An aspartate at the start of a β-strand marks this site on a PqqD family protein from unclassified Deltaproteobacteria. Beside the strand lie helices carrying both greasy and charged side chains. The binder was a nanobody, and residues are numbered sequentially along each chain, without an antibody numbering scheme.

The target: MNGNPVQVEGLEINEVVDGFIIYDSKTDRVHVLNHTAAFILQLCNGKHSIEEILEITQKAYSLPSIPEAEIREHVDRLTKEGLIRYD

The starting nanobody: QVQLQESGGGLVQAGGSLRLSCAASGNILSIASMGWYRQAPGKERELVASINIFGRIRYADSVKGRFTISRDNAKNTVYLQMNSLKPEDTAVYYCAARLISYIGGPGGYSEGKDYWGQGTQVTVSS

Co-folded model of the target and the binder:
Amino acid sequence: MNGNPVQVEGLEINEVVDGFIIYDSKTDRVHVLNHTAAFILQLCNGKHSIEEILEITQKAYSLPSIPEAEIREHVDRLTKEGLIRYD
Amino acid sequence: QVQLQESGGGLVQAGGSLRLSCAASGNILSIASMGWYRQAPGKERELVASINIFGRIRYADSVKGRFTISRDNAKNTVYLQMNSLKPEDTAVYYCAARLISYIGGPGGYSEGKDYWGQGTQVTVSS
């Protein structure tokens, strides 16, 4: 059973009009996130399960249904790029 | 496909200087953090200097004040000026490009990828 997603340490997060630009000092890589990915990243604080993130996102965007596949893909991409881990 | 080619290595006496060049294929400098790494025999590869797309520069503590990274976007080339060379700087020097990752952009997901050059030998004699 995976824990809750949490942002890794060492990220310099810069909010921009289109989302986030993130510099990771450990890898010297830049990441560009759109508004949705940035919103999800902000929820990755170790206090929310994936299921809670789904509900929070649906409510925040006033969506008629939970876009589970899309949100899970964003979480998977954030994990793959080393921006979050499960604790 | 990104290709990186280092040049400018060689044998130099301690206290001397060398200038390394890294020519990149395509117009990559606007979408990648560029860096120089080195690996001495029996040691792991380590960062020497890097410059990201915003111009932010990092140096290893061991080279600060002696080495300077720069870039020429028109020539698609990154440079490492190495002054006051020491025998401890002897290593193979590699150029690297660390592409930007995009998560959720107009074109969808674009994975961050790393590209490495073949390496160029720098040997500093005492």
């Amino acid at each position: 059973m995976n824990g809750n997603p949490v942002q890794v340490e060492g990220l310099e997060i810069n909010e921009v009009v289109d989302g986030f630009i993130i510099y990771d000092s450990k890898t010297d890589r830049v990441h560009v996130l759109n508004h949705t990915a940035a919103f999800i990243l902000q929820l990755c604080n170790g206090k929310h399960s994936i299921e809670e993130i789904l509900e929070i996102t649906q409510k925040a965007y006033s969506l008629p249904s939970i876009p589970e596949a899309e949100i899970r893909e964003h979480v998977d991409r954030l994990t793959k790029e080393g921006l979050i881990r499960y604790d | 496909q990104v290709q990186l080619q280092e040049s400018g290595g060689g044998l130099v006496q301690a206290g001397g200087s060398l200038r390394l060049s890294c020519a990149a294929s395509g117009n990559i400098l606007s979408i990648a953090s560029m860096g120089w790494y080195r690996q001495a025999p029996g040691k792991e590869r380590e960062l020497v200097a890097s410059i990201n797309i915003f111009g932010r520069i990092r140096y290893a503590d061991s080279v600060k004040g002696r080495f300077t990274i720069s870039r020429d976007n028109a020539k698609n080339t990154v440079y490492l000026q190495m002054n006051s060379l020491k025998p401890e700087d002897t290593a193979v020097y590699y150029c690297a490009a660390r592409l930007i990752s995009y998560i959720g952009g107009p074109g969808g997901y674009s994975e961050g990828k790393d590209y490495w050059g073949q390496g160029t030998q720098v040997t500093v004699s005492s």

Every structure and binding outcome here came from computer prediction, and none was measured.

At the outset, the nanobody's CDR2 surrounded that aspartate, target D28, while CDR3 ran along the strand from target R29 to V32 and reached the helices. Each variant was built on the best design so far, the parent, and compared with it. All changes were in the nanobody.

## Variant 1: Along the strand

With L99→F and S101→D applied, predicted binding was reduced. In the parent's CDR3, S101 paired its backbone with target V30 and V32, hydrogen-bonded to H31 and rested against E81. An aspartate there may have been repelled by that glutamate, but the model could not place the variant confidently, so the cause remained uncertain.

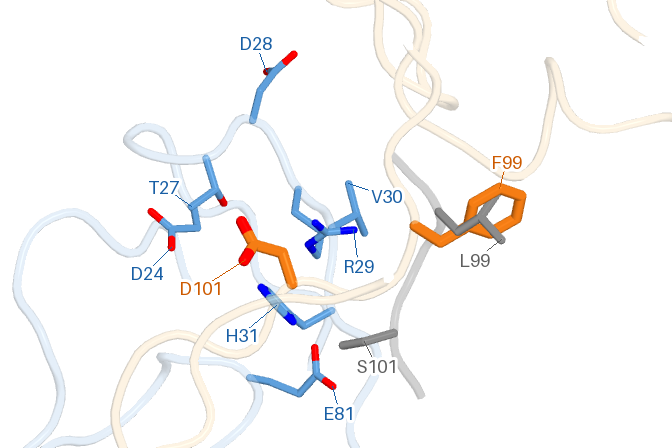
S101→D and L99→F are laid onto the parent's pose near target R29, H31 and E81, with old side chains gray, new ones orange and target residues blue. The close-ups each come from a single predicted structure, whose polar contacts are dashed; the text goes by what most predictions agree on, which may be fewer bonds.

## Variant 2: The middle of CDR3

I100→L, Y102→I and G104→N were expected to weaken binding. I100 had lain against target V30, Y102 against V32, and the backbone of G104 had bonded to target N34. No reliable pose emerged. Perhaps the loop needed glycine's flexibility, or the aromatic ring's broad face.

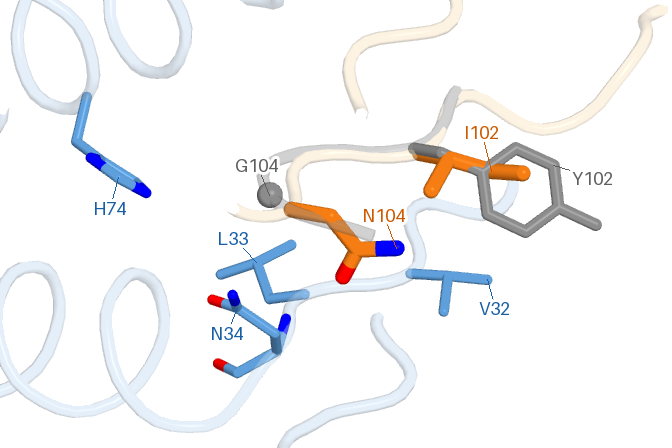
G104→N and Y102→I are shown with target V32, L33 and N34.

## Variant 3: Between strand and helices

S101→D, I103→V and G105→K, when placed in the parent, shifted predicted binding unfavorably, leaving no trustworthy pose. I103 had bonded through its backbone to target V32 and N34, its side chain nestled among L33, A37, R77, L78 and E81. A shorter valine might underfill that space, although the aspartate was again a suspect.

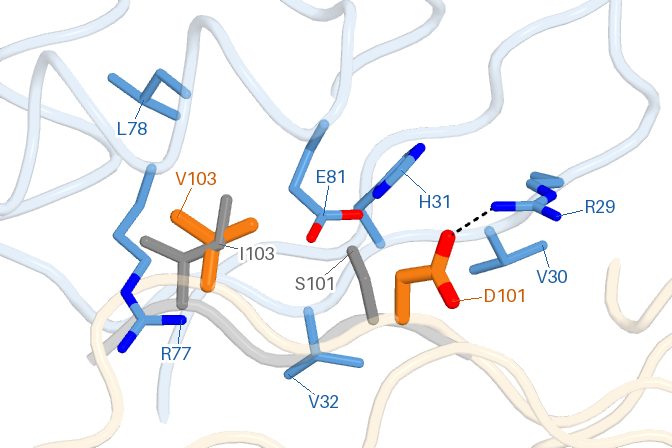
I103→V and S101→D appear beside target V32, L78 and E81.

## Variant 4: Both sides of the loop

If R98→E, S101→L and G112→Y were made, binding was likely to be far poorer. R98 had bonded to the backbone of target T27, and G112 to target E81. Glutamate might have suited nearby target R29, yet the complex could not be modelled confidently. Bulky replacements for serine and glycine plausibly crowded the interface.

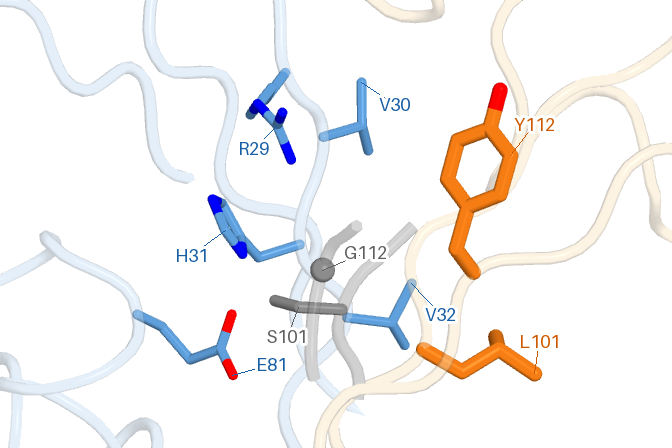
S101→L and G112→Y are drawn with target R29, H31 and E81.

## Variant 5: An arginine, a tyrosine and a lysine

The interaction between the target and the R58→K, Y109→D, K113→Y variant was predicted to suffer. R58, in CDR2, had formed a salt bridge with target D28, while Y109 lay on target R77 and hydrogen-bonded to E81. The new pose was uncertain, but trading that ring for an acid could have replaced packing with repulsion.

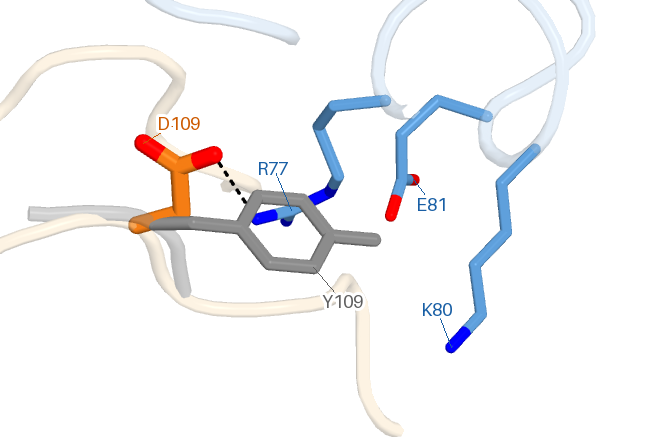
Y109→D is shown against target R77, K80 and E81.

## Variant 6: A ring and a charge

With Y102→L and E111→Q applied, modelled binding was reduced and no dependable pose remained. Neutral glutamine could not reproduce the salt bridge from E111 to target K80, and leucine offered target V32 less surface than tyrosine. Either might have mattered.

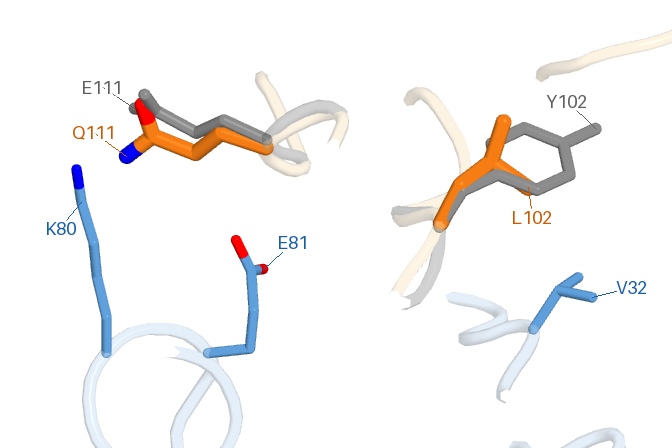
E111→Q and Y102→L appear with target V32, K80 and E81.

## Variant 7: Into CDR1

I28→V, S30→N and S33→T were expected to improve binding. Nanobody positions 28 and 30 made no lasting target contact before or after. Threonine kept the serine's hydrogen bond to the backbone of target D28, and R58 gained one to target Y23. CDR1 may have subtly repositioned its neighbors, though no single change could be credited. This variant became the parent.

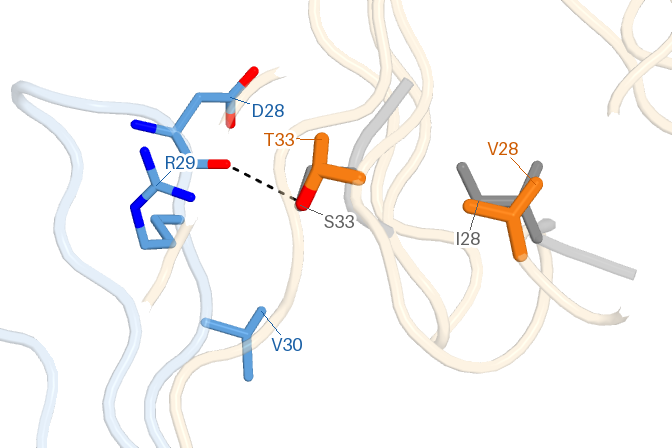
S33→T and I28→V are shown with target D28, R29 and V30.

## Variant 8: Exchanging charges and hydrophobes

R58→F, L99→E and D114→L, when placed in the new parent, shifted predicted binding very unfavorably. R58 and D114 had paired with target D28 and R29, respectively, and hydrophobic replacements could form no salt bridges. That was a plausible cost, but there was no credible pose to inspect.

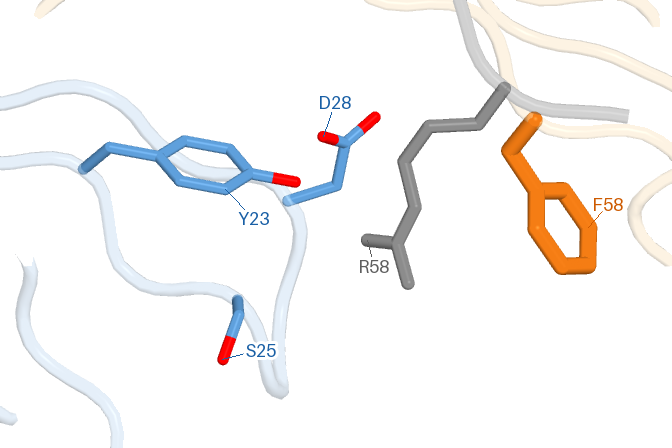
R58→F is drawn beside target Y23, S25 and D28.

## Variant 9: Around the aspartate

If S50→D and R58→Y were made, binding was likely to be much poorer. Both CDR2 residues had engaged target D28, the serine through a hydrogen bond. The changes put an acid near an acid and removed the compensating positive charge, which may explain why the model settled on no clear pose.

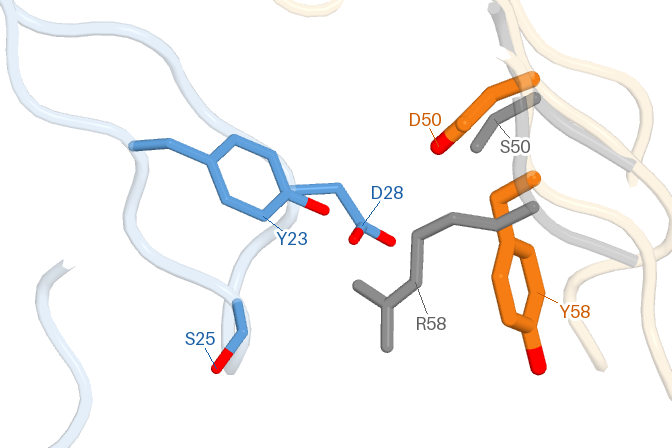
R58→Y and S50→D appear with target Y23, S25 and D28.

## Variant 10: A histidine and a serine

The predicted interaction between the target and the S101→H, G105→S variant suffered badly, with no convincing pose. G105 had only grazed target N34, whereas S101 sat between target H31 and E81. Aspartate, leucine and now histidine had all accompanied losses at 101, suggesting limited room, although none was tested alone.

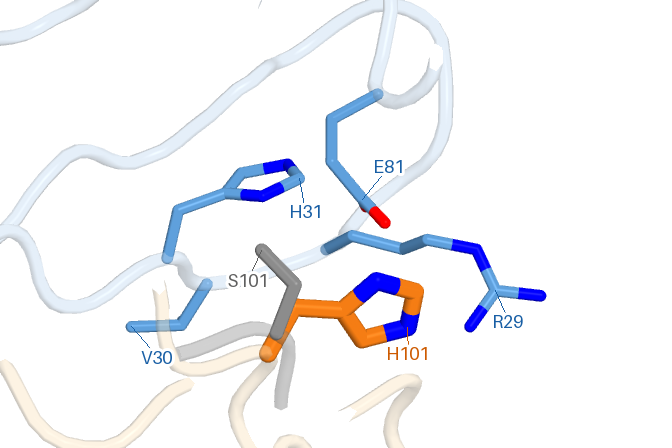
S101→H is shown near target V30, H31 and E81.

## Variant 11: Charges in CDR3

With R98→Q, E111→K and K113→Y applied, predicted binding was sharply reduced and the placement became unreliable. Glutamine removed a positive charge near target R29, but lysine at 111 introduced one where glutamate had paired with target K80. Tyrosine might also have disturbed the backbone bond from K113 to target R29.

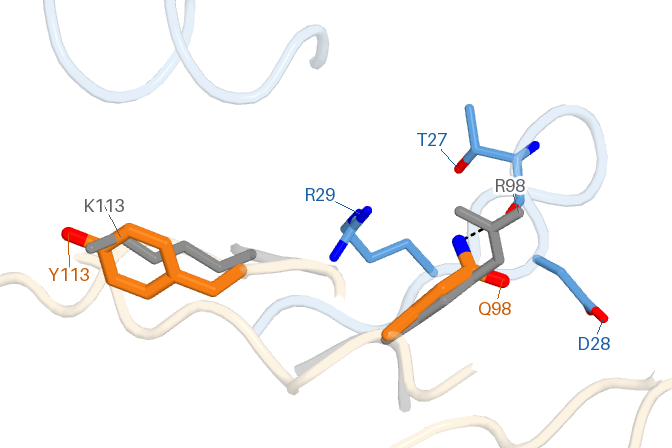
R98→Q and K113→Y are drawn with target T27, D28 and R29.

## Variant 12: Facing the helices

I103→L and Y109→E were expected to weaken binding greatly, and the model offered no firm pose. Leucine kept the hydrophobicity of I103 but branched differently, perhaps fitting poorly near target L33 and L78. Glutamate, like aspartate earlier, replaced the ring at 109 with an acid near target E81.

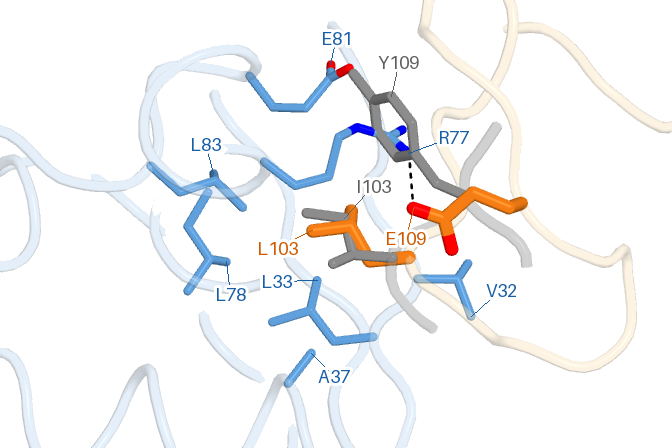
I103→L and Y109→E appear among target L33, R77, L78 and E81.

## Variant 13: Two arginines and a serine

R58→K, R98→I and S101→D, when placed in the parent, moved predicted binding far in the wrong direction, with no assured pose. Lysine kept the charge of R58 but perhaps not its reach across target Y23, S25 and D28. With the aspartate at 101 present again, neither arginine's contribution could be separated out.

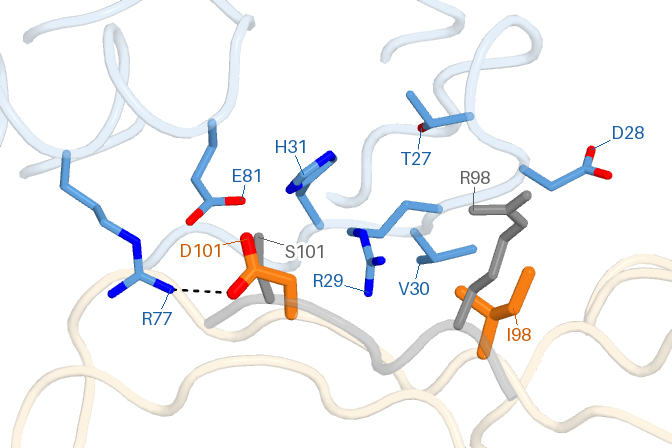
S101→D and R98→I are shown with target T27, R29, H31 and E81.

## Variant 14: CDR2 and a glycine

If S50→D, R56→V and G112→N were made, binding was likely to be far poorer. R56 had formed a salt bridge with target E12 and leaned on Y23. Valine could not form that bridge, and an acid again replaced the serine beside target D28. The pose was too uncertain to test either explanation.

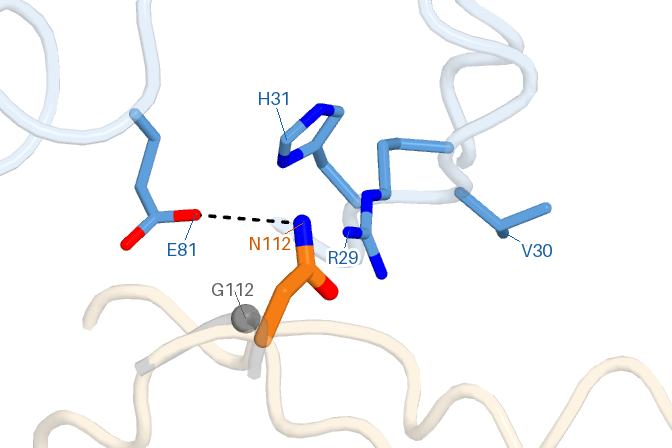
G112→N is drawn near target R29, H31 and E81.

## Variant 15: Tryptophan and glycine

The interaction between the target and the L99→W, I100→G variant was predicted to suffer heavily, and its geometry stayed unresolved. L99 had bonded to target R29 through its backbone, so extra bulk promised little. Glycine removed the side chain covering target V30 and may have loosened the loop.

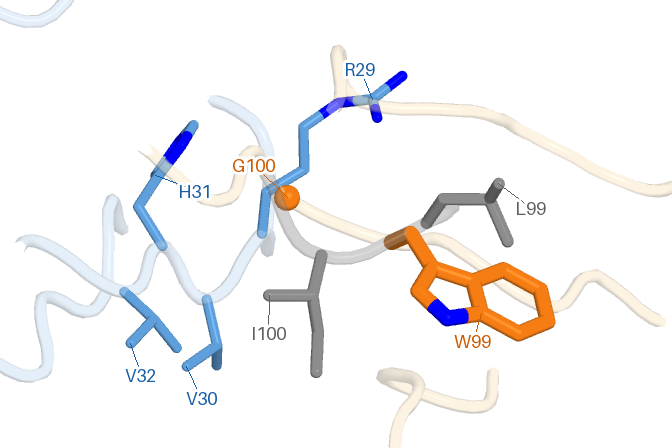
I100→G and L99→W appear beside target R29, V30 and V32.

## Variant 16: Across CDR2 and CDR3

With R56→Y, I100→T and Y109→A applied, predicted binding was reduced. Here we could inspect the pose. Threonine still touched target V30, but Y56 lost the contacts with target E12 and Y23, and A109 merely brushed target R77. The bond to target D28 from S50 gave way to one from nanobody Y37. Such rearrangements apparently did not compensate.

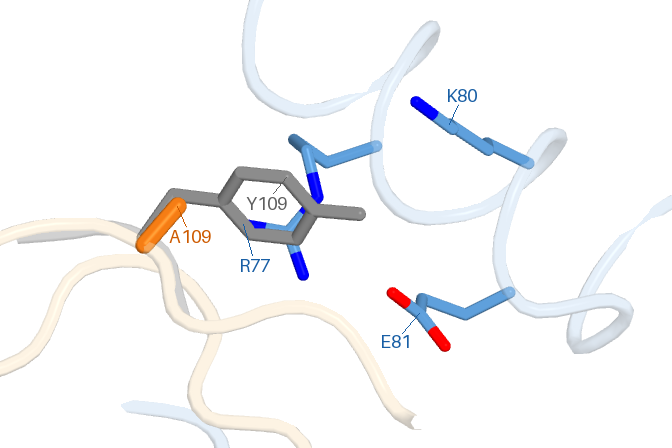
Y109→A is shown with target R77, K80 and E81.

## Variant 17: Neighboring arginines

L99→R and I100→R were expected to improve binding. R99 kept the backbone bond to target R29, and R100 still lay on target V30, presumably using the hydrocarbon stretch of its side chain. With no new salt bridge, and E111 no longer packed against target K80, the contacts did not explain the gain. Both changes were carried forward.

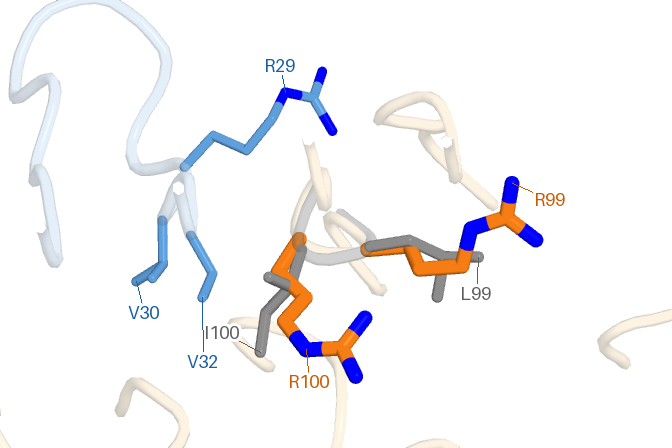
I100→R and L99→R are drawn with target R29, V30 and V32.

## Variant 18: Positions 33 and 99

T33→V and R99→L, when placed in that parent, shifted predicted binding favorably. Valine gave up threonine's hydrogen bond but stayed against target D28, while the restored leucine lost the bond to target R29 and only skimmed V30. G112 also lost its bond to target E81. Meanwhile, nanobody A32 met target V30, R58 packed against target D28, and R98 bonded to that aspartate's backbone. A closer fit there may have outweighed the losses, and both changes were kept.

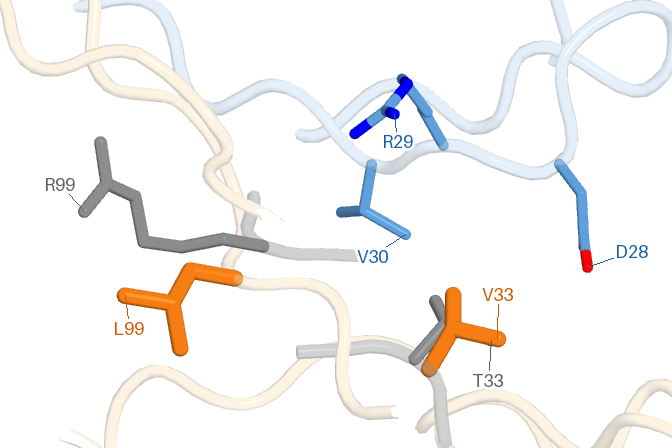
T33→V and R99→L appear with target D28, R29 and V30.

## What the predictions favored

Variant 18 was the best design overall, with a confidently modelled interface and far better predicted binding than the start. Its net changes were I28→V, S30→N, S33→V and I100→R.

The final nanobody: QVQLQESGGGLVQAGGSLRLSCAASGNVLNIAVMGWYRQAPGKERELVASINIFGRIRYADSVKGRFTISRDNAKNTVYLQMNSLKPEDTAVYYCAARLRSYIGGPGGYSEGKDYWGQGTQVTVSS

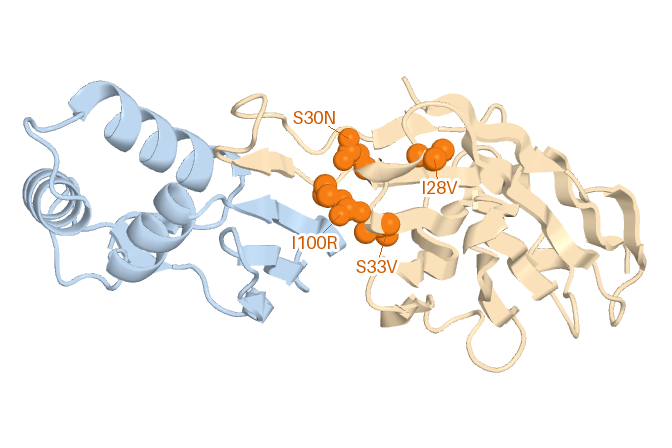
The final complex shows the target in pale blue, the nanobody in pale orange and side chains that differ from the start as orange spheres.

Since changes always came in groups, the lessons about individual positions remained inferences. The predictions favored a CDR3 backbone paired with the target strand, with a small serine at 101, an isoleucine at 103 filling the space by the helices, and tyrosines at 102 and 109 covering target V32 and R77. At 100, a long arginine lay across target V30 and V32.

Around the strand, they favored complementary partners: S50 and R58 for target D28, R56 for target E12, and D114 for target R29, with F54 covering target I21, Y23 and V30. Valine suited nanobody position 33 without a hydrogen bond, and the final model did without the salt bridge from E111 to target K80.

They argued against acids near target D28 or E81, larger side chains at 101, replacing the glycines at 104 and 112, and stripping away the CDR2 arginines or the ring at 109.